# Binding the Exposed Strand of a Burkholderia Deacylase-Family Protein

The target is a succinylglutamate desuccinylase/aspartoacylase domain-containing protein from Burkholderia, possibly shown here as a single domain. The binder is an 83-residue minibinder.

Target: MISSADSGRDAAWLDDFLALTLAGGTPPAHAGECAAHAVRWRWLGDGLLQFEPVDATRRMQSVLVSAGVHGDESAPIELLSMLVRDIAHGALPLRCRLLVALGNPGAMRAGERYLDDDLNRLFGGRHAPLATSREAPRAAQLEAAASAFFATAGRARG

Starting binder: QDGAGVFEAMAELEDEIKKELKEKGIDIELLKNLIMVNGEGKKPAAIFKNKENMKVLRALLAEGENPDEAFEKLKELVKKELQ

Predicted starting complex, target first:
């Protein structure tokens, strides 16, 4: 590209997080700022994106929002991608820590409800007996990401 | 464990709502979209599926306070939309 200082191009994928996820893409940077430097973002892996206001306080809530646990439910998935775009542009002035999870990207790419097993039934450790299911490692990943995200929720308390 | 608890709490809330809606003959597959606040695995999850639900979610995210109130509004909106 023409300028290495153009960080806007490094985060252009925030305009269509669903497109990035459907393509199986890895963004060029895994962390940055958006919304005129008011919000930090961090890409945590396939379908996992975290936002946090730069001026986060100890009272700030931590919110997890997911769609696409069933990969063929297009409307909620698209609405969540538009939410990401609006946060990135500052159109929605974010006042929470936010974890965005597109639940089953493999099923979403296939246009299917699920690949091997319904992901929704594998939480709470239920994925361990289904070691051959493609959803099993995803359930574990989602649980780990949610646990890590909420473990830091207390870092802002005063 | 907090991560397993979050998604387990969603499944429990979903089952409760599914039972009510199934008695009314309404398809409940649209309830798989989760909102969870502060990591307490036993708080009911809020679910969105359309632009009206998304408006309440956006207000929750922009206000940053009283998430339990916004969550209850989302829960009520989902029930109202499926009547």
């Amino acid at each position: 590209m023409i300028s290495s200082a153009d960080s806007g191009r490094d985060a252009a994928w925030l305009d269509d997080f669903l497109a990035l996820t459907l393509a199986g893409g890895t963004p060029p940077a895994h962390a940055g700022e958006c919304a005129a430097h008011a919000v930090r973002w961090r890409w945590l892996g396939d379908g996992l994106l975290q936002f946090e206001p730069v001026d986060a306080t100890r009272r700030m809530q931590s919110v997890l929002v997911s769609a696409g646990v069933h990969g063929d439910e297009s409307a909620p998935i698209e609405l969540l991608s538009m939410l990401v775009r609006d946060i990135a542009h500052g159109a929605l002035p974010l006042r929470c820590r936010l974890l965005v999870a597109l639940g089953n990207p493999g099923a979403m790419r296939a246009g299917e409800r699920y690949l091997d097993d319904d992901l929704n039934r594998l939480f709470g450790g239920r994925h361990a007996p289904l070691a051959t299911s493609r959803e099993a490692p995803r359930a574990a990943q989602l649980e780990a990401a949610a646990s890590a995200f909420f473990a830091t929720a207390g870092r802002a308390r005063g | 464990q907090d991560g397993a608890g979050v998604f387990e709490a969603m499944a429990e809330l979903e089952d409760e709502i599914k039972k009510e809606l199934k008695e009314k003959g309404i398809d409940i597959e649209l309830l798989k979209n989760l909102i969870m606040v502060n990591g307490e695995g036993k708080k009911p999850a809020a679910i969105f599926k359309n632009k009206e639900n998304m408006k309440v979610l956006r207000a929750l995210l922009a206000e940053g306070e009283n998430p339990d109130e916004a969550f209850e509004k989302l829960k009520e909106l989902v029930k109202k939309e499926l009547q």

The site centers on a target strand, S62 to A67, which pairs through its backbone with the binder's first strand (L34, M36, N38). To one side, the target's L64, F123, L142 and A146 form a greasy pocket around the binder's F7. To the other, the target's V63, L83, L92 and L98 receive L61 from the binder's third helix. Charges ring this core: binder E8 pairs with target R126, E29 with R113, and R58 with D86.

Structures and rankings alike come from a structure prediction model's view of the interface; nothing was measured in the lab. Each round is compared with the reference, meaning the best design so far.

## Round 1: E8I, R58Q, G64S, P67Q

Four mutations come together. On helix 1, E8 forms a salt bridge with the target's R126; on helix 3, R58 does the same with D86 and lies along L83 and L92. G64, in a loop, sits near the target's R95, and P67, on helix 4, rests on Q61.

The set is predicted to be neutral, so the reference stays. The pose differs: I8 now lies against the target's V63 and V65, Q58 keeps only L92, S64 adds little, and Q67 hydrogen-bonds to the backbone of Q61 and R95. New greasy and polar contacts may offset the lost salt bridges.

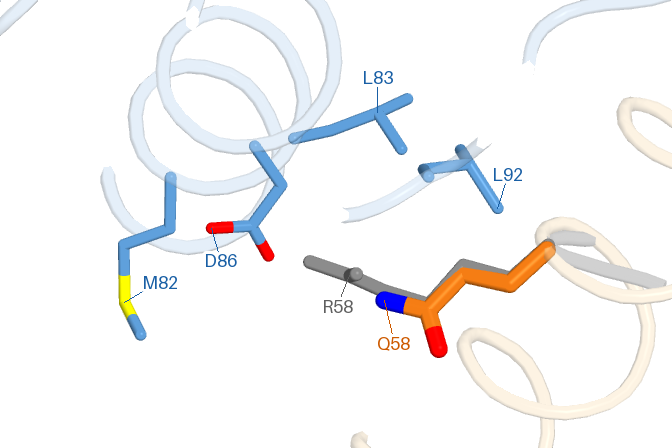
R58Q beside the target's M82, L83, D86 and L92, with the old side chain gray, the new one orange and the target's residues blue. Only one of the repeated predictions is pictured each time, with dashes for its possible hydrogen bonds; the text counts only contacts that most of the models share.

## Round 2: G3A, I35K

G3 lies in the loop before helix 1, close to the target's E143, A146 and S147. I35, on strand 1, covers the target's V65. The mutations are G to A at position 3 and I to K at position 35.

The pair ranks lower, and the reference is kept. The model settles on no reliable pose, so there are no new contacts to read. A likely reason is lysine's charge, which suits a greasy neighbor like V65 poorly.

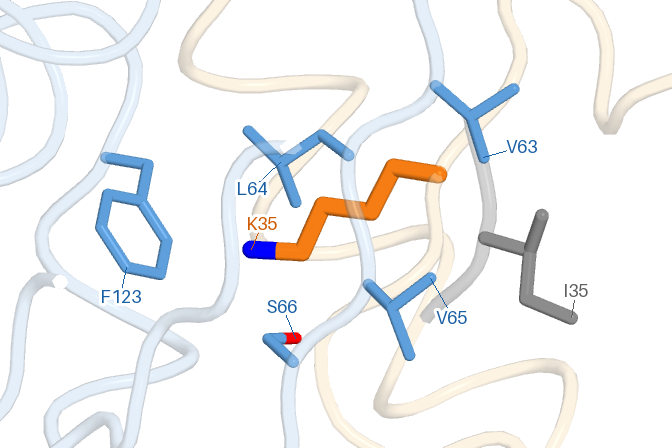
I35K laid onto the earlier pose, near the target's V63, L64, V65, S66 and F123.

## Round 3: E14D, E29L

E14, on helix 1, hydrogen-bonds to the target's N120. E29, on helix 2, forms a salt bridge with the target's R113. Aspartate replaces the first and leucine the second.

This combination is expected to reduce affinity and is set aside. Its placement on the target is uncertain. Aspartate keeps the charge but is shorter, so it may reach N120 less well.

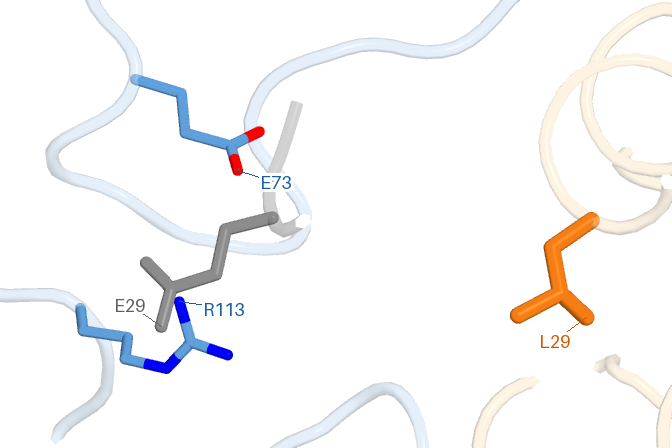
E29L laid onto the earlier pose, near the target's E73 and R113.

## Round 4: E14D, E29V, L57Q, E63A

E14D returns, now with valine at position 29. Two mutations are new: L to Q at position 57, where the helix 3 leucine covers the target's V65, and E to A at position 63, in a loop near R95.

By the score the quartet is inferior, and the reference stands. Again the model cannot place the binder with confidence. Polar glutamine is probably a poor partner for V65, though the other three mutations may share the blame.

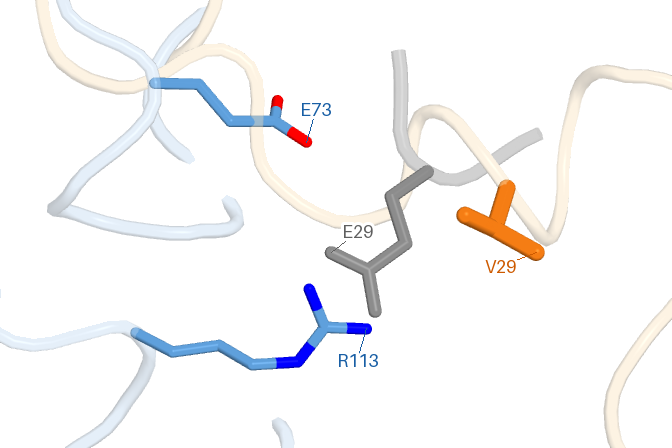
E29V laid onto the earlier pose, near the target's E73 and R113.

## Round 5: I35F, N38K

Both mutations fall on strand 1. I35 covers the target's V65; N38 hydrogen-bonds to Q61 through its side chain and pairs with S62 through its backbone.

The double mutant ranks far higher and becomes the reference. F35 reaches the target's V65, A67, P76 and L79, while K38 lies against F150 and pairs with L64 instead. The whole pose shifts, and the E29 salt bridge with R113 is lost. Phenylalanine's larger greasy surface may help, but neither mutation is tested alone.

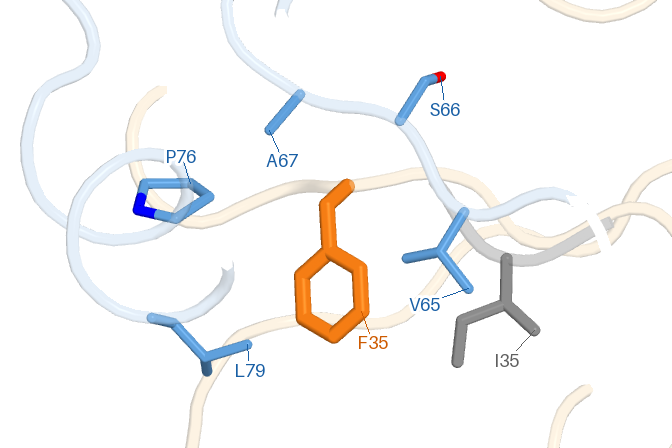
I35F, with the old binder laid onto the new pose, near the target's V65, S66, A67, P76 and L79.

## Round 6: E14V, E40L

E14 still hydrogen-bonds to the target's N120, though it now sits close to the like-charged E73. E40, in the loop after strand 1, hydrogen-bonds to the backbone of the target's S62 through both its own backbone and its side chain, and touches A153. Valine and leucine replace them.

The change is predicted to be strongly deleterious, and the reference remains. No dependable pose emerges. Neither new side chain can hydrogen-bond, which plausibly costs the contacts with N120 and S62.

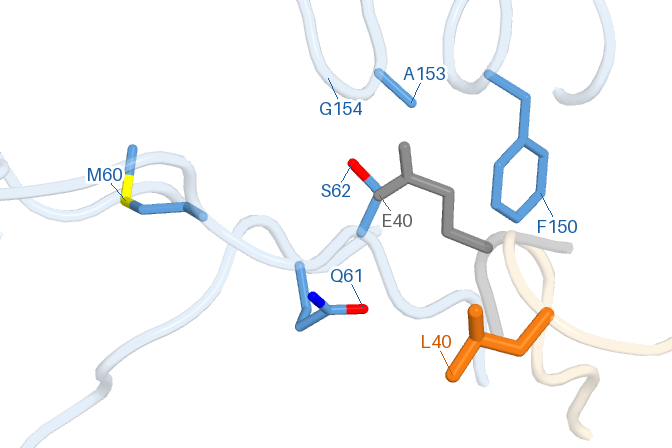
E40L laid onto the earlier pose, near the target's M60, Q61, S62, F150, A153 and G154.

## Round 7: K49S, P67G

K49, in the loop after strand 2, lies over the target's A75 and L79. P67, at helix 4, rests on Q61. Serine and glycine take their places.

Together they are predicted to be beneficial, and the design is carried forward. S49 settles against the target's P76, G67 stays only loosely near Q61, and neighboring D68 gains a hydrogen bond to Q61. Serine may help by removing a charge from a largely greasy patch; the share due to glycine is unknown.

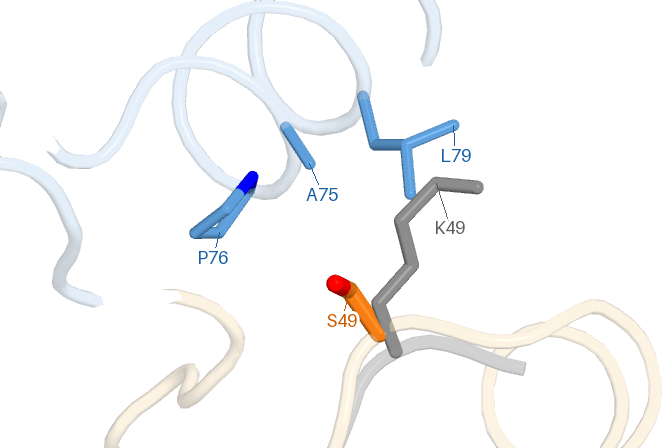
K49S near the target's A75, P76 and L79.

## Round 8: L60F, L61R

These neighbors sit on helix 3. L60 is only near the target's Q61 and V63, but L61 is buried against V63, L83, L92, C96 and L98. The mutations are L to F and L to R.

The pair ranks far lower, and the reference is unchanged. The pose shifts, leaving both F60 and R61 against the target's A75, and M36 loses its strand pairing with S66. Arginine's charge is likely a poor match for the greasy pocket that L61 filled.

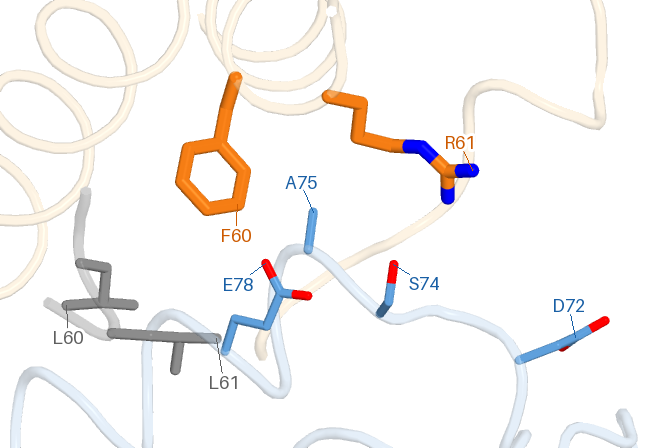
L60F and L61R, with the old binder laid onto the new pose, near the target's D72, S74, A75 and E78.

## Round 9: F35I, D68E

F35 now touches the target's A67, P76, L79 and L80, and D68 hydrogen-bonds to Q61. The first mutation restores isoleucine; the second lengthens an acid.

The result is predicted to be neutral, so the reference holds. I35 keeps P76 and L80, while E68 finds no lasting partner. Isoleucine is smaller but still greasy, which may be enough here.

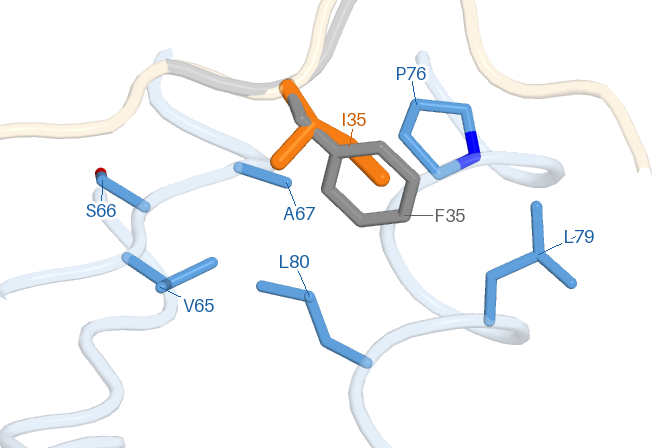
F35I near the target's V65, S66, A67, P76, L79 and L80.

## Round 10: D2E, N33H, F35I, G39L

F35I returns with three companions. D2, near the N-terminus, touches the target's F150; N33, on helix 2, is near A75 and P76; G39, at the end of strand 1, is close to S62, V63 and F150.

The quartet is superior by the score and becomes the reference. E2 and H33 keep much the same surroundings, I35 again holds P76 and L80, and L39 now covers Q61. E40 and G67 also gain hydrogen bonds, to S62 and Q61. Leucine may help by adding a side chain where glycine had none, but the gain cannot be assigned to one mutation.

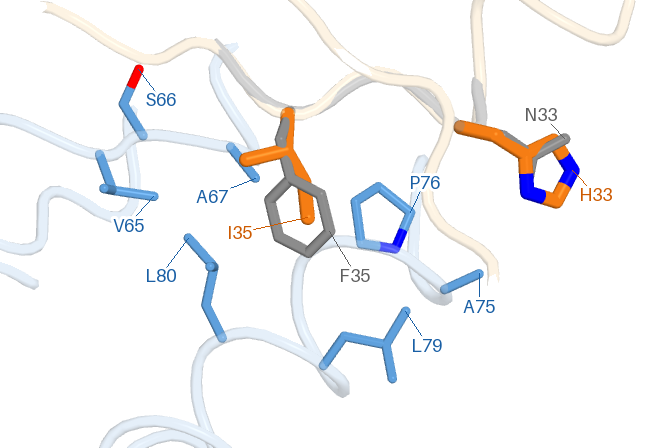
N33H and F35I near the target's V65, S66, A67, A75, P76, L79 and L80.

## Round 11: M36Q, K38H

Both residues pair with the target's strand through their backbones, M36 with S66 and K38 with L64. K38 also lies against F150. Glutamine and histidine replace them.

This pair is expected to reduce affinity sharply, and it is dropped. Neither new residue holds a stable contact, and D15 loses its salt bridge with the target's R121. The lost strand pairing is a plausible cost, though the contacts do not show which mutation disturbs it.

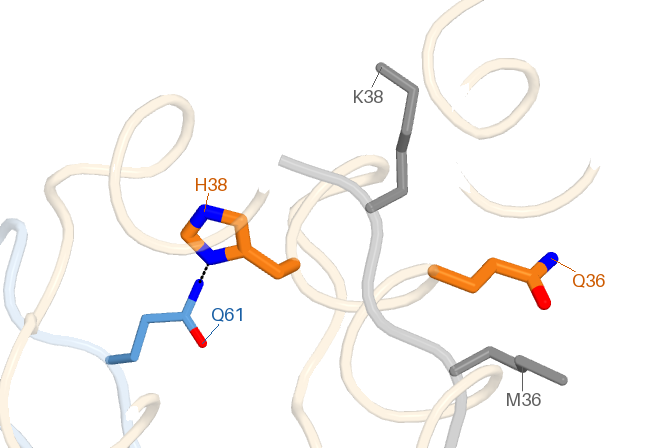
M36Q and K38H, with the old binder laid onto the new pose, near the target's Q61.

## Round 12: E2R, F7W, M54F, L57Q

E2 touches the target's F150, and F7 fills the pocket of L64, F123, L142 and A146. On helix 3, M54 meets L79 and L57 meets V65. Arginine, tryptophan, phenylalanine and glutamine replace them.

The set ranks far lower, leaving the reference in place. Yet W7 touches more of the target, including S66 and A101, and R2 gains a hydrogen bond to the backbone of A153. F54 and Q57, however, have no stable contact. As in round 4, polar glutamine may be a poor partner for V65.

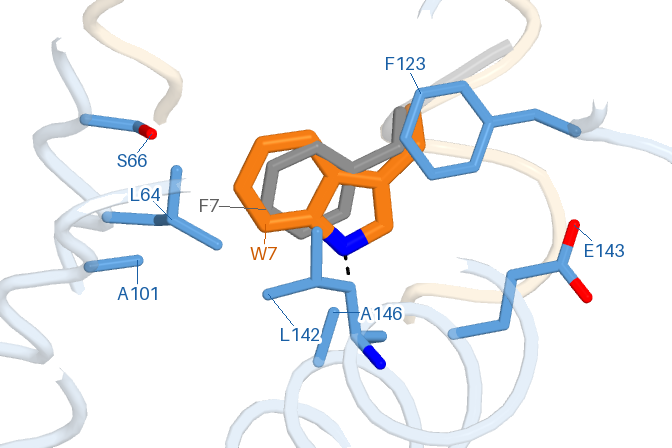
F7W near the target's L64, S66, A101, F123, L142, E143 and A146.

## Round 13: E8H, E14N, K32Y, E63I

E8 forms its salt bridge with the target's R126, E14 hydrogen-bonds to N120, K32 on helix 2 lies along E73, and E63 is near R95. All four charged residues are replaced.

By the score the result is far inferior, and the reference is retained. The binder's position is not predicted reliably. Losing lysine's positive charge beside acidic E73 is one possible cost among several.

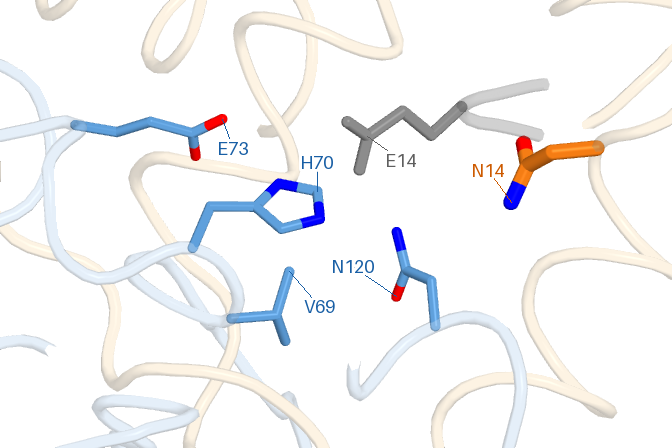
E14N laid onto the earlier pose, near the target's V69, H70, E73 and N120.

## Round 14: D15N, E40Q, R58L, A62H

D15 pairs with the target's R121 and R58 with D86, both as salt bridges. E40 hydrogen-bonds to the backbone of S62, and A62, on helix 3, is near P93 and R95.

The combination is predicted to be highly deleterious, and the reference persists. No firm pose is found. Neutral asparagine cannot keep the salt bridge with R121, a likely loss, but the four effects remain tangled.

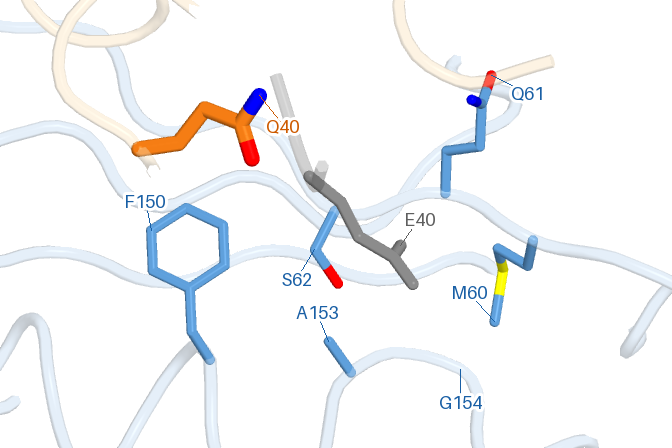
E40Q laid onto the earlier pose, near the target's M60, Q61, S62, F150, A153 and G154.

## Round 15: E2Y, E40M

E2 touches the target's F150, and E40 again hydrogen-bonds to the backbone of S62. Tyrosine and methionine replace them.

The pair is expected to reduce affinity greatly, so the reference does not change. The model offers no trustworthy pose. Methionine's side chain cannot replace glutamate's hydrogen bond to S62, which may explain part of the drop.

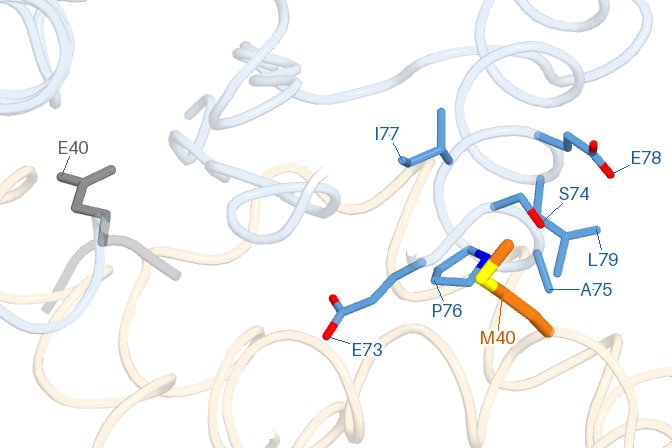
E40M laid onto the earlier pose, near the target's E73, S74, A75, P76, I77, E78 and L79.

## The best design

The round 10 design is the overall best, and it ranks far higher than the starting binder. It differs by D2E, N33H, N38K, G39L, K49S and P67G; position 35 is isoleucine again.

Final binder: QEGAGVFEAMAELEDEIKKELKEKGIDIELLKHLIMVKLEGKKPAAIFSNKENMKVLRALLAEGENGDEAFEKLKELVKKELQ

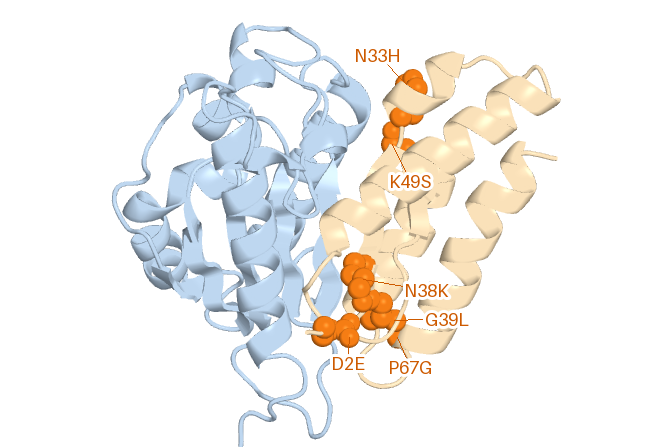
The whole final complex, with the target pale blue, the binder pale orange and the side chains that differ from the start shown as orange spheres.

## What this target wants from a binder

The predictions favor a greasy core. Position 35 accepts isoleucine or phenylalanine against the target's P76 and L80, while lysine appears only in a losing pair. Leucine suits positions 57 and 61, facing V65 and the V63, L83 and L98 pocket; polar or charged replacements there occur only in losing sets. Phenylalanine at position 7 fills its pocket well, and the larger tryptophan brings no visible benefit in its one, crowded test.

Strand pairing needs support too. M36 and K38 accompany backbone bonds to the target's S66 and L64, and replacing both is predicted to be costly. Glutamate is the safest choice at position 40, beside S62, and at position 14, beside N120: every set that changes either one ranks lower, though always with other mutations present.

At the rim, acids at positions 8 and 15 suit the target's R126 and R121, and arginine at position 58 suits D86. These salt bridges are not all essential, since round 1 loses those at 8 and 58 without a predicted penalty. Serine at 49, glycine at 67 and leucine at 39 arrive in improved sets, so they are reasonable choices whose separate value is unproven. Above all, avoid placing charge or polarity in the greasy core.